# Fitting a minibinder to a patchwork of charges and aromatic rings

This site asks a binder for several kinds of chemistry at once. Acidic and basic side chains lie among aromatic rings, and much of the surface is loop, with backbone groups available for hydrogen bonding. A binder has to cover the greasy patches without leaving the polar groups stripped of water and unpaired.

The target is a phage ABA sandwich domain-containing protein from Novosphingobium resinovorum, or possibly one domain of it: MPWNATSTQIAEALRTADAPSREIDDRIWRWVNEKQWGVKGWRYDLEEAPRYTESVDAALTLLPLCDTGERFDYVLEHINGGLTIGCQVGTNDPDAVVFGCNDASAISRACLVAHHREFGR

The starting binder has 88 residues, with an N-terminal loop and three helices: MKKFKRLTPEERAKRRAELIEQMQVVLDELEELLGDDPDSKEGQILKQMKENFRDLMKEDDSFETIAAMNQLLDNMRNFLERARRRRQ

The two are predicted to dock like this:
Amino acid sequence: MPWNATSTQIAEALRTADAPSREIDDRIWRWVNEKQWGVKGWRYDLEEAPRYTESVDAALTLLPLCDTGERFDYVLEHINGGLTIGCQVGTNDPDAVVFGCNDASAISRACLVAHHREFGR
Amino acid sequence: MKKFKRLTPEERAKRRAELIEQMQVVLDELEELLGDDPDSKEGQILKQMKENFRDLMKEDDSFETIAAMNQLLDNMRNFLERARRRRQ
């Protein structure tokens, strides 16, 4: 995955991952700093990436903000005894559900998809 | 799950003014804490935040712009909190 990966490229990596990944976490952290905060590289050199692919709390920080200041709502579903984990962010469209290998990865992927859908990033 | 309620134009204008005031307060606190150190990583981040703030103030009060202002304010507050912790 390229160093300057887009939200779509990161979401694709999350789709194919079978476990938490510090490489994916680092790419999300870079995307957050560069695309959301407009800060070049040194903040992610100053601070370690949150564990977006492992921690639900970390993944939830990726939820887009509304003009009200509230985070988008999300729906997380465990299907087939937890073997299939789906998530959608800021939409009721069942076709918008995306899957991940665990709760945090599904949430992270759904957040990145929502950012692309709503803001083009 | 909501597709979420957007603010009216009047509500966005009011929200924009509130966000500008709040961001200015946080930027003032950051300047007091960090000082003027353009060679440090923290100083460079603060400079970029000020540029982003200035750029957003030139924008309209669309949904996208106000959402971006909320995100920048959240970023500023997080940065301030972490900068304070590093000085413990």
């Amino acid at each position: 995955m390229p160093w300057n990966a887009t939200s779509t490229q990161i979401a694709e990596a999350l789709r194919t991952a079978d476990a938490p990944s510090r490489e994916i976490d680092d790419r999300i952290w870079r995307w957050v700093n560069e695309k959301q905060w407009g800060v070049k590289g040194w903040r992610y050199d100053l601070e370690e990436a949150p564990r977006y692919t492992e921690s639900v709390d970390a993944a939830l920080t990726l939820l887009p903000l509304c003009d009200t200041g509230e985070r988008f709502d999300y729906v997380l579903e465990h299907i087939n005894g937890g073997l299939t984990i789906g998530c959608q962010v800021g939409t009721n469209d069942p076709d918008a559900v995306v899957f991940g290998c665990n709760d945090a990865s599904a949430i992270s992927r759904a957040c990145l998809v929502a950012h692309h859908r709503e803001f083009g990033r | 799950m909501k597709k979420f309620k957007r603010l009216t134009p009047e509500e966005r204008a009011k929200r924009r003014a509130e966000l500008i005031e709040q961001m200015q307060v946080v930027l003032d606190e950051l300047e007091e804490l960090l000082g003027d150190d353009p060679d440090s990583k923290e100083g460079q981040i603060l400079k970029q935040m000020k540029e982003n703030f200035r750029d957003l103030m030139k924008e309209d009060d669309s949904f996208e712009t106000i959402a971006a202002m909320n995100q920048l304010l959240d970023n500023m507050r997080n940065f301030l909190e972490r900068a304070r912790r590093r000085r413990q």

All structures and binding effects described here come from computational prediction, with no measurement at the bench. Each round alters the current lead, and its replacements carry forward only if the result ranks higher.

## The N-terminal loop and helix 2

In round 1, computed scoring places K5E/L7I below the starting design. Binder Leu7 originally rests against target Asp67 and Thr68 and hydrogen-bonds to Asp67 through its backbone, while Lys5 only grazes that pair. The variant cannot be placed reliably. An acid near Asp67 or a beta-branched residue in the loop could be responsible.

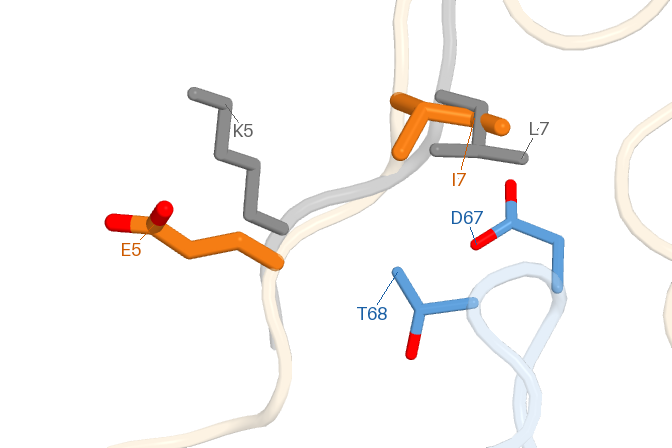
K5E/L7I beside target Asp67 and Thr68, with old side chains in gray, new ones in orange and target residues in blue. Here and below, any dashes link polar atoms that lie close in one sampled model; only those that persist from model to model count as bonds in the text.

Round 2 brings K3R/K41Q, and predicted binding is greatly enhanced. Binder Lys41 lay against target Trp42; Gln41 instead meets Arg43 and Leu46 and hydrogen-bonds to the Leu46 backbone. Shedding a positive charge near Arg43 may help. Binder Arg3 brushes target Asp73 and Gly90, where lysine had no lasting contact. Elsewhere, binder Lys5 gains a salt bridge to target Glu70. Both replacements carry forward.

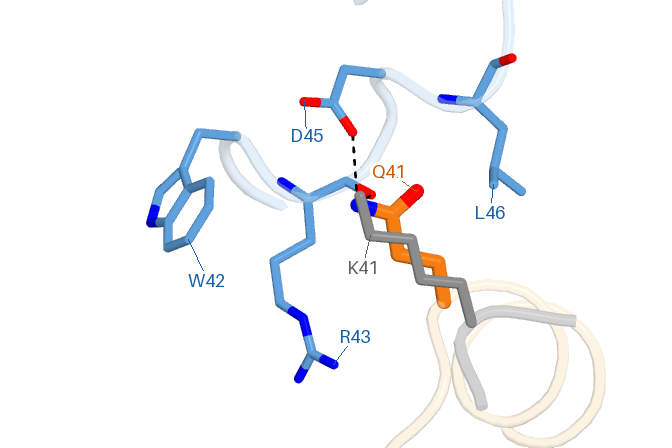
K41Q with target Trp42, Arg43, Asp45 and Leu46.

The modelled binding call for K2M/Q71L in round 3 is a large loss. Binder Lys2 hardly engaged, whereas Met2 spreads over target Asp73 to Val75 and Gln88 to Thr91. Leu71, on binder helix 3, keeps target Gln36 but trades Leu65 for Trp37. The salt bridge to target Glu70 disappears. Wider contact at one position evidently need not improve the whole interface.

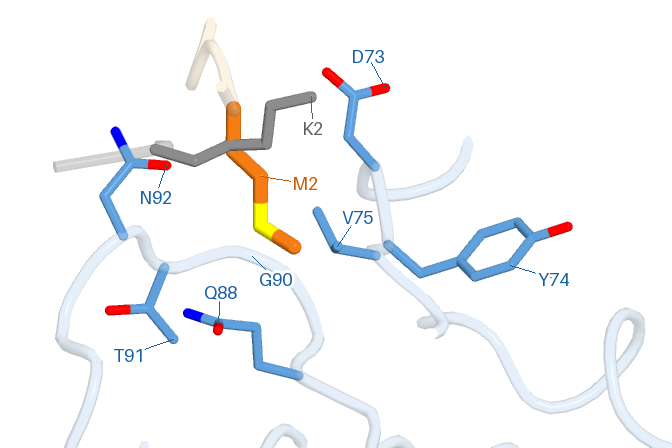
K2M with target Asp73, Tyr74, Val75, Gln88 and Gly90 to Asn92.

Round 4 tries R6K/Q41N, which the prediction places far below the current lead. Binder position 6 stays marginal. Asn41 touches target Tyr44 and Leu46 but lacks glutamine's hydrogen bond to the Leu46 backbone, perhaps because it is one carbon shorter. Binder Lys5 again loses target Glu70.

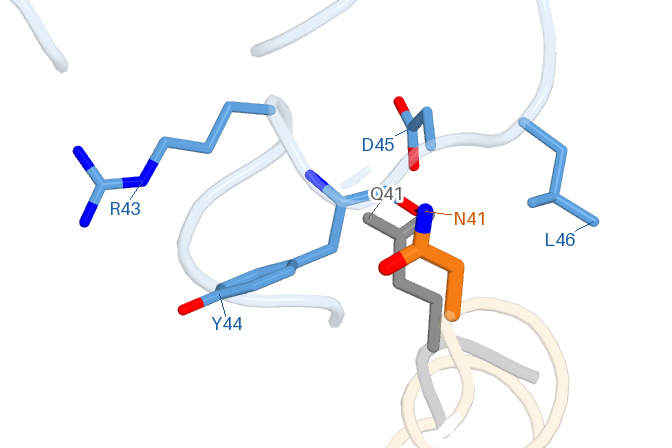
Q41N with target Arg43, Tyr44, Asp45 and Leu46.

With Q41A/F63I/L72I/R82H in round 5, expected binding is sharply diminished. The binder gives up the Gln41 amide, the Phe63 ring that lay against target Cys66, Asp67, Phe72 and Phe119, and the Arg82 charge paired with target Glu47. Its Leu72 was peripheral. No dependable complex emerges, so the blame cannot be divided.

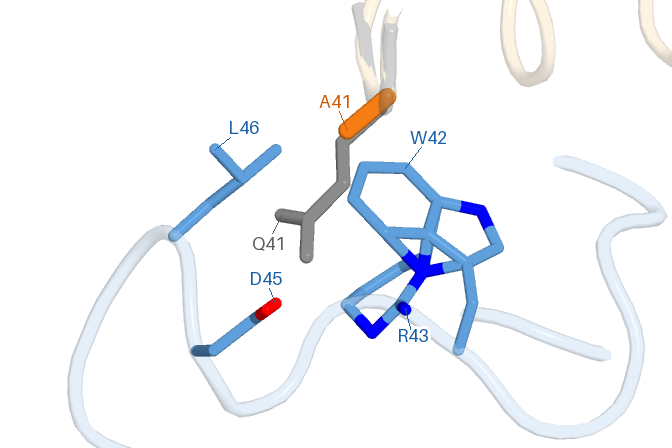
Q41A with target Trp42, Arg43, Asp45 and Leu46.

For R6A/E42P in round 6, the computed call is a loss. Neither original side chain did much at the interface. Binder Ala6 still skims target Asp67, and Pro42 meets target Tyr44 where glutamate grazed Leu46. Proline may disturb helix 2, and the binder's N-terminal loop also loses contacts with target Asn92, Glu118 and Glu70.

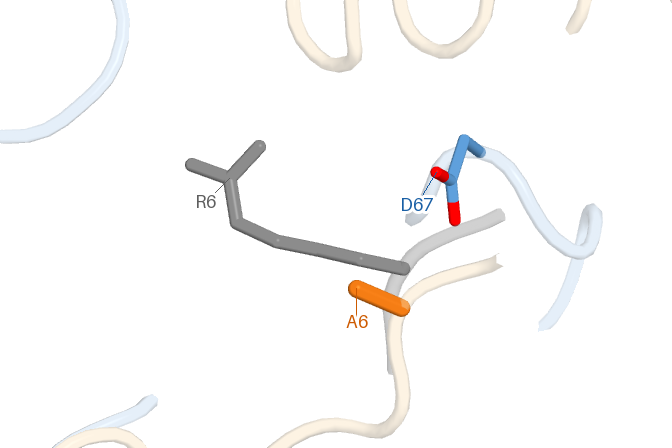
R6A beside target Asp67.

## Helix 3 and the tip of the chain

In round 7, F4V/Q71R is predicted to rank below the current lead. Binder Val4 keeps phenylalanine's contacts with target Phe72 and Gly90 but no longer reaches Cys66 or Glu118. Binder Arg71 stays against target Gln36 and Leu65 and adds a hydrogen bond to Gln36, yet sits close to target Arg121. That repulsion may be costly, as may the lost salt bridge between binder Asp74 and the target's own Arg71.

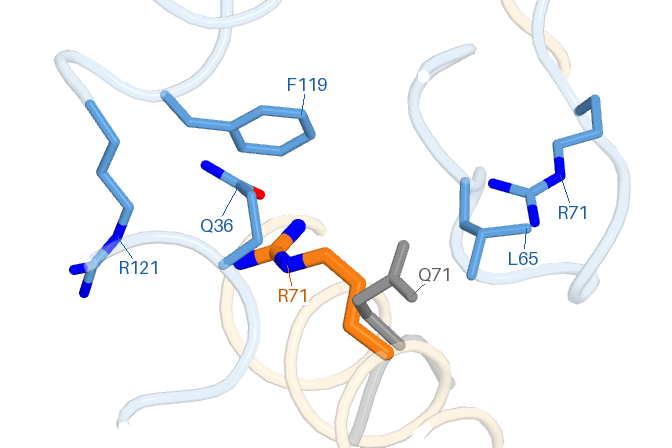
Q71R with target Gln36, Leu65, Arg71, Phe119 and Arg121.

Round 8 introduces M1S/R15K, and modelled binding is enhanced. Binder Met1 hydrogen-bonded through its backbone to target Asn92; Ser1 bonds to Thr91 and pairs backbone to backbone with Asn92. Binder Arg3 also gains a bond to Asn92. Lys15 loses arginine's bonds to the backbone of target Asp67 and Thr68, so a better-seated chain tip seems the likelier explanation. Both replacements join the current lead.

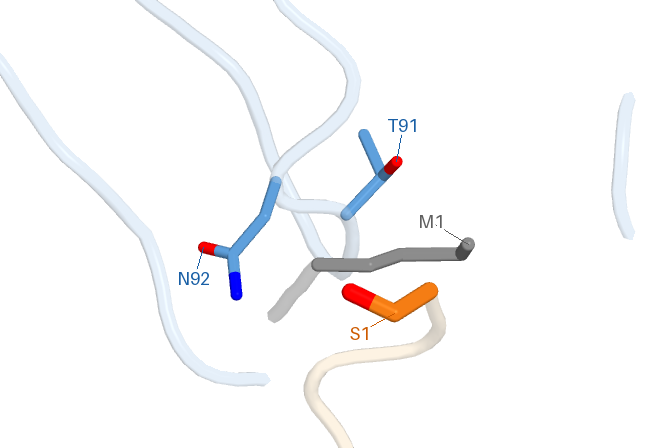
M1S with target Thr91 and Asn92.

The predicted call for F4V/I66V in round 9 is essentially no change. Binder Val4 again retains only target Phe72 and Gly90, and Val66 sits against target Asp67 as isoleucine did. Some polar links at the binder's tip vanish, while helix 2 picks up target Trp37 and Gly38, possibly in compensation. The current lead stays.

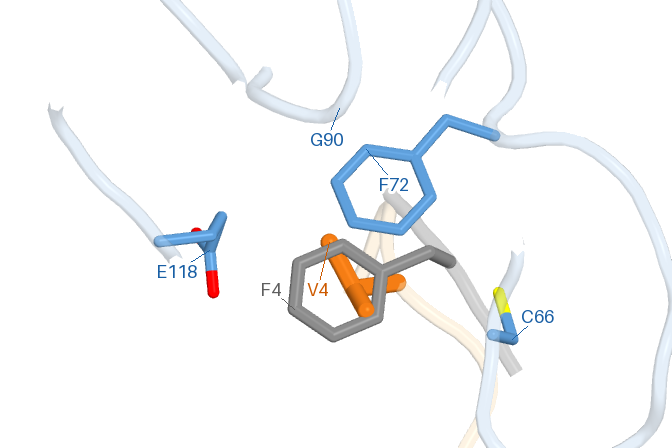
F4V with target Cys66, Phe72, Gly90 and Glu118.

Computed scoring puts round 10's N52F/A67L far below the current lead. Binder Phe52 leans on target Trp37, giving up asparagine's hydrogen bond to that residue's backbone. Leu67 adds target Cys66 to alanine's contact with Phe119. The binder's tip loses polar links too, but it did so harmlessly in round 9, so the extra bulk may be the problem.

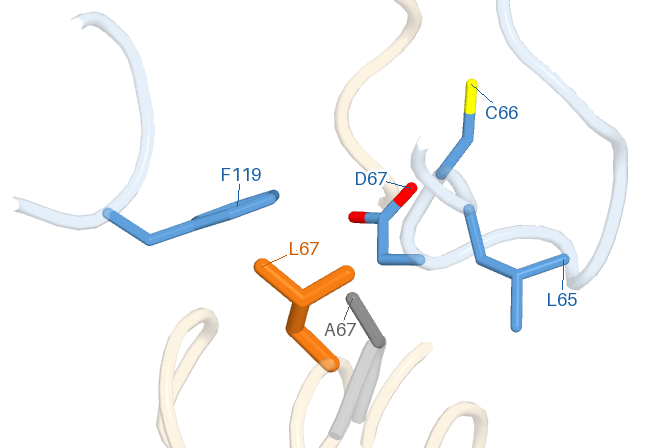
A67L with target Leu65, Cys66, Asp67 and Phe119.

## Around the target's acidic side chains

Round 11 makes R12K/Q41R, and predicted binding is greatly diminished. Binder Arg12 formed a salt bridge with target Asp67, which Lys12 scarcely reaches despite its equal charge. Binder position 41 leaves target Tyr44 and Leu46, its arginine bonding to the Gly41 backbone near the like-charged Arg43. This round alone cannot separate the two effects.

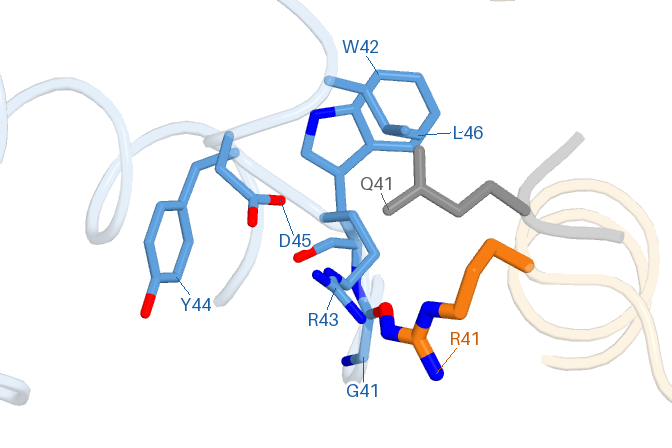
Q41R with the target stretch from Gly41 to Leu46.

In round 12, the modelled call for F4V/Q41R/I66V/R82K is about even, so nothing is kept. The valines behave as before, and binder Lys82 preserves the salt bridge to target Glu47. Arg41 now lies against target Trp42, Arg43 and Leu46. Its tolerance here points toward R12K as round 11's liability, although Arg41 sits differently in the two models.

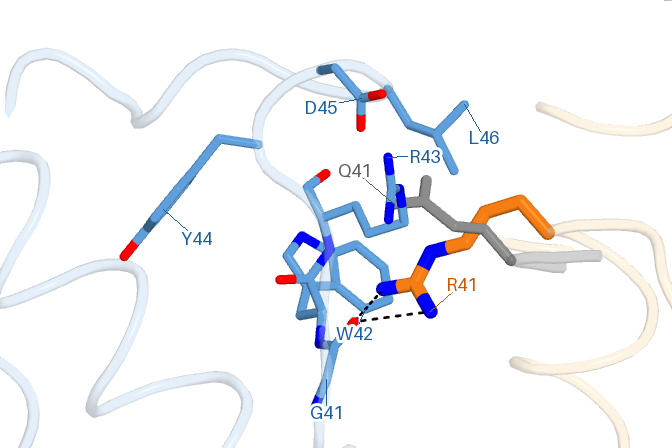
Q41R beside target Gly41, Trp42, Arg43, Tyr44, Asp45 and Leu46.

The prediction for round 13 places R3K/F4K/E42D/R82Q far below the current lead. Binder Arg3 paired its backbone with target Asp73 and Gly90 and bonded to Asn92; Lys3 merely grazes Asp73. Binder Lys4 gains a salt bridge to target Glu118 but drops Cys66 and Gly90. Asp42 lets go of target Leu46, and neutral Gln82 forfeits the bridge to target Glu47. The new ion pair apparently cannot repay these losses.

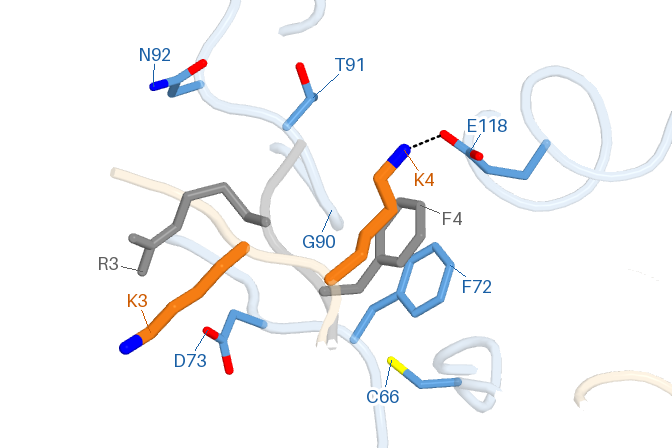
R3K/F4K with target Cys66, Phe72, Asp73, Gly90 to Asn92, and Glu118.

## The helical face and the N-terminal loop

Round 14 tests L7D/I45S/F63V/Q71M, and expected binding falls steeply, with no trustworthy placement of the binder. In the current lead, Leu7 covers target Asp67 and Thr68, Ile45 meets target Val39 and Tyr44, Phe63 reaches target Phe72 and Phe119, and Gln71 touches target Leu65. Removing so much nonpolar surface while putting an acid near Asp67 is a plausible cause.

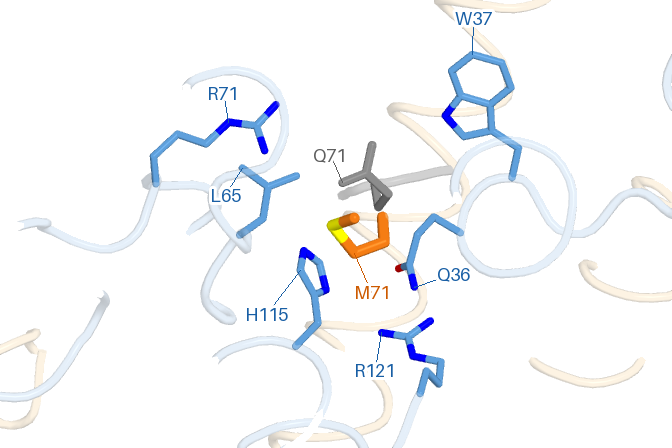
Q71M with target Gln36, Trp37, Leu65, Arg71, His115 and Arg121.

The computed call for K2S/Q41H in round 15 is a large loss. Binder Ser2 gives up lysine's salt bridge to target Glu118, though binder Arg6 takes it over. His41 only skims target Leu46, where glutamine sat against both Tyr44 and Leu46. The binder's loop also loses bonds to target Asp73 and Glu70.

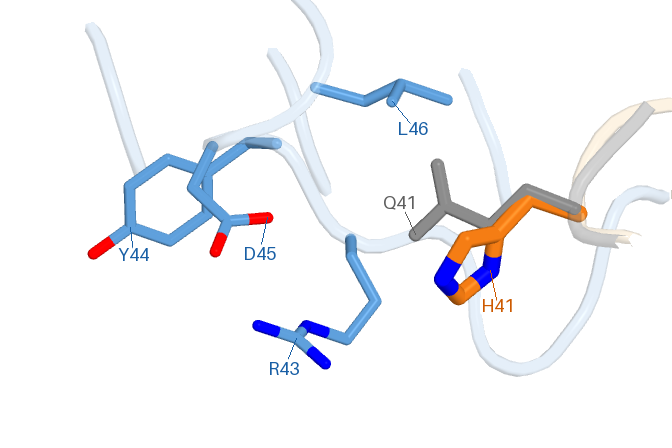
Q41H with target Arg43, Tyr44, Asp45 and Leu46.

In round 16, modelled scoring places K2S/F4V/E64K/A68N above the current lead, and all four replacements are kept. Binder Ser2 exchanges the bridge to target Glu118 for a hydrogen bond to Asn92, and Val4 holds target Phe72 and Gly90. Binder Lys64 rests on target Phe119 as glutamate did, while Asn68 hydrogen-bonds to target Arg121 where alanine had no stable partner. No single replacement can claim the gain, but the presence of Ser2 makes His41 the stronger suspect in round 15.

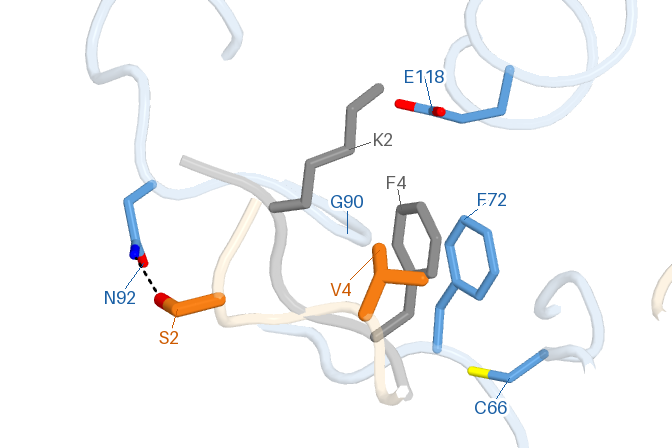
K2S/F4V with target Cys66, Phe72, Gly90, Asn92 and Glu118.

## The whole interface

The best design comes from round 16 and carries M1S/K2S/K3R/F4V/R15K/K41Q/E64K/A68N. It is predicted to bind far better than the start, with a confidently modelled interface.

Its sequence is: SSRVKRLTPEERAKKRAELIEQMQVVLDELEELLGDDPDSQEGQILKQMKENFRDLMKEDDSFKTIANMNQLLDNMRNFLERARRRRQ

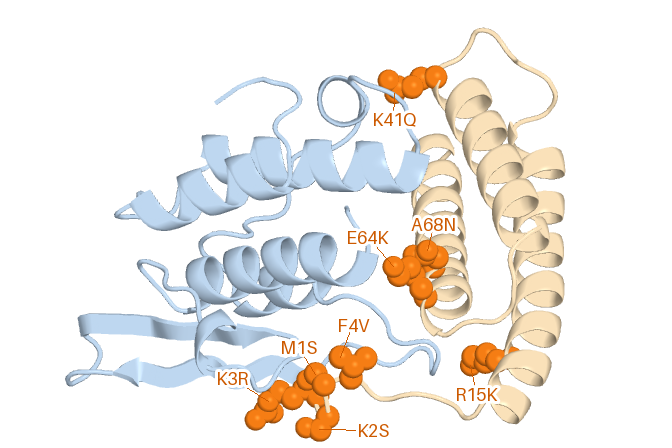
The final complex, with the target in pale blue, the binder in pale orange and side chains that differ from the start as orange spheres.

The predictions favor a binder whose N-terminal loop hydrogen-bonds along target Asp73 and Gly90 to Asn92, with serines at the tip, arginine at position 3 and either valine or phenylalanine at 4. Around target Asp67, they favor keeping binder Leu7, Arg12 and the backbone-bonding Asn70. Binder Phe63 and a small Ala67 cover target Phe119, while Ile45 and Met49 cover target Trp37.

The favored charge pairs are binder Lys5 with target Glu70, binder Asp74 with target Arg71, and a basic residue at binder position 82 with target Glu47. A neutral amide at binder position 68 suits target Arg121. Glutamine is the best-supported choice at binder position 41, although it has no firm contact in the final model, so contacts do not fully explain that preference.

Because replacements always came in groups, the cautions are inferences. The predictions lean against shortening binder Arg12, shrinking Phe63 or Ile45, neutralizing position 82, adding bulk at 52 and 67, replacing Gln71, and bringing acids near target Asp67.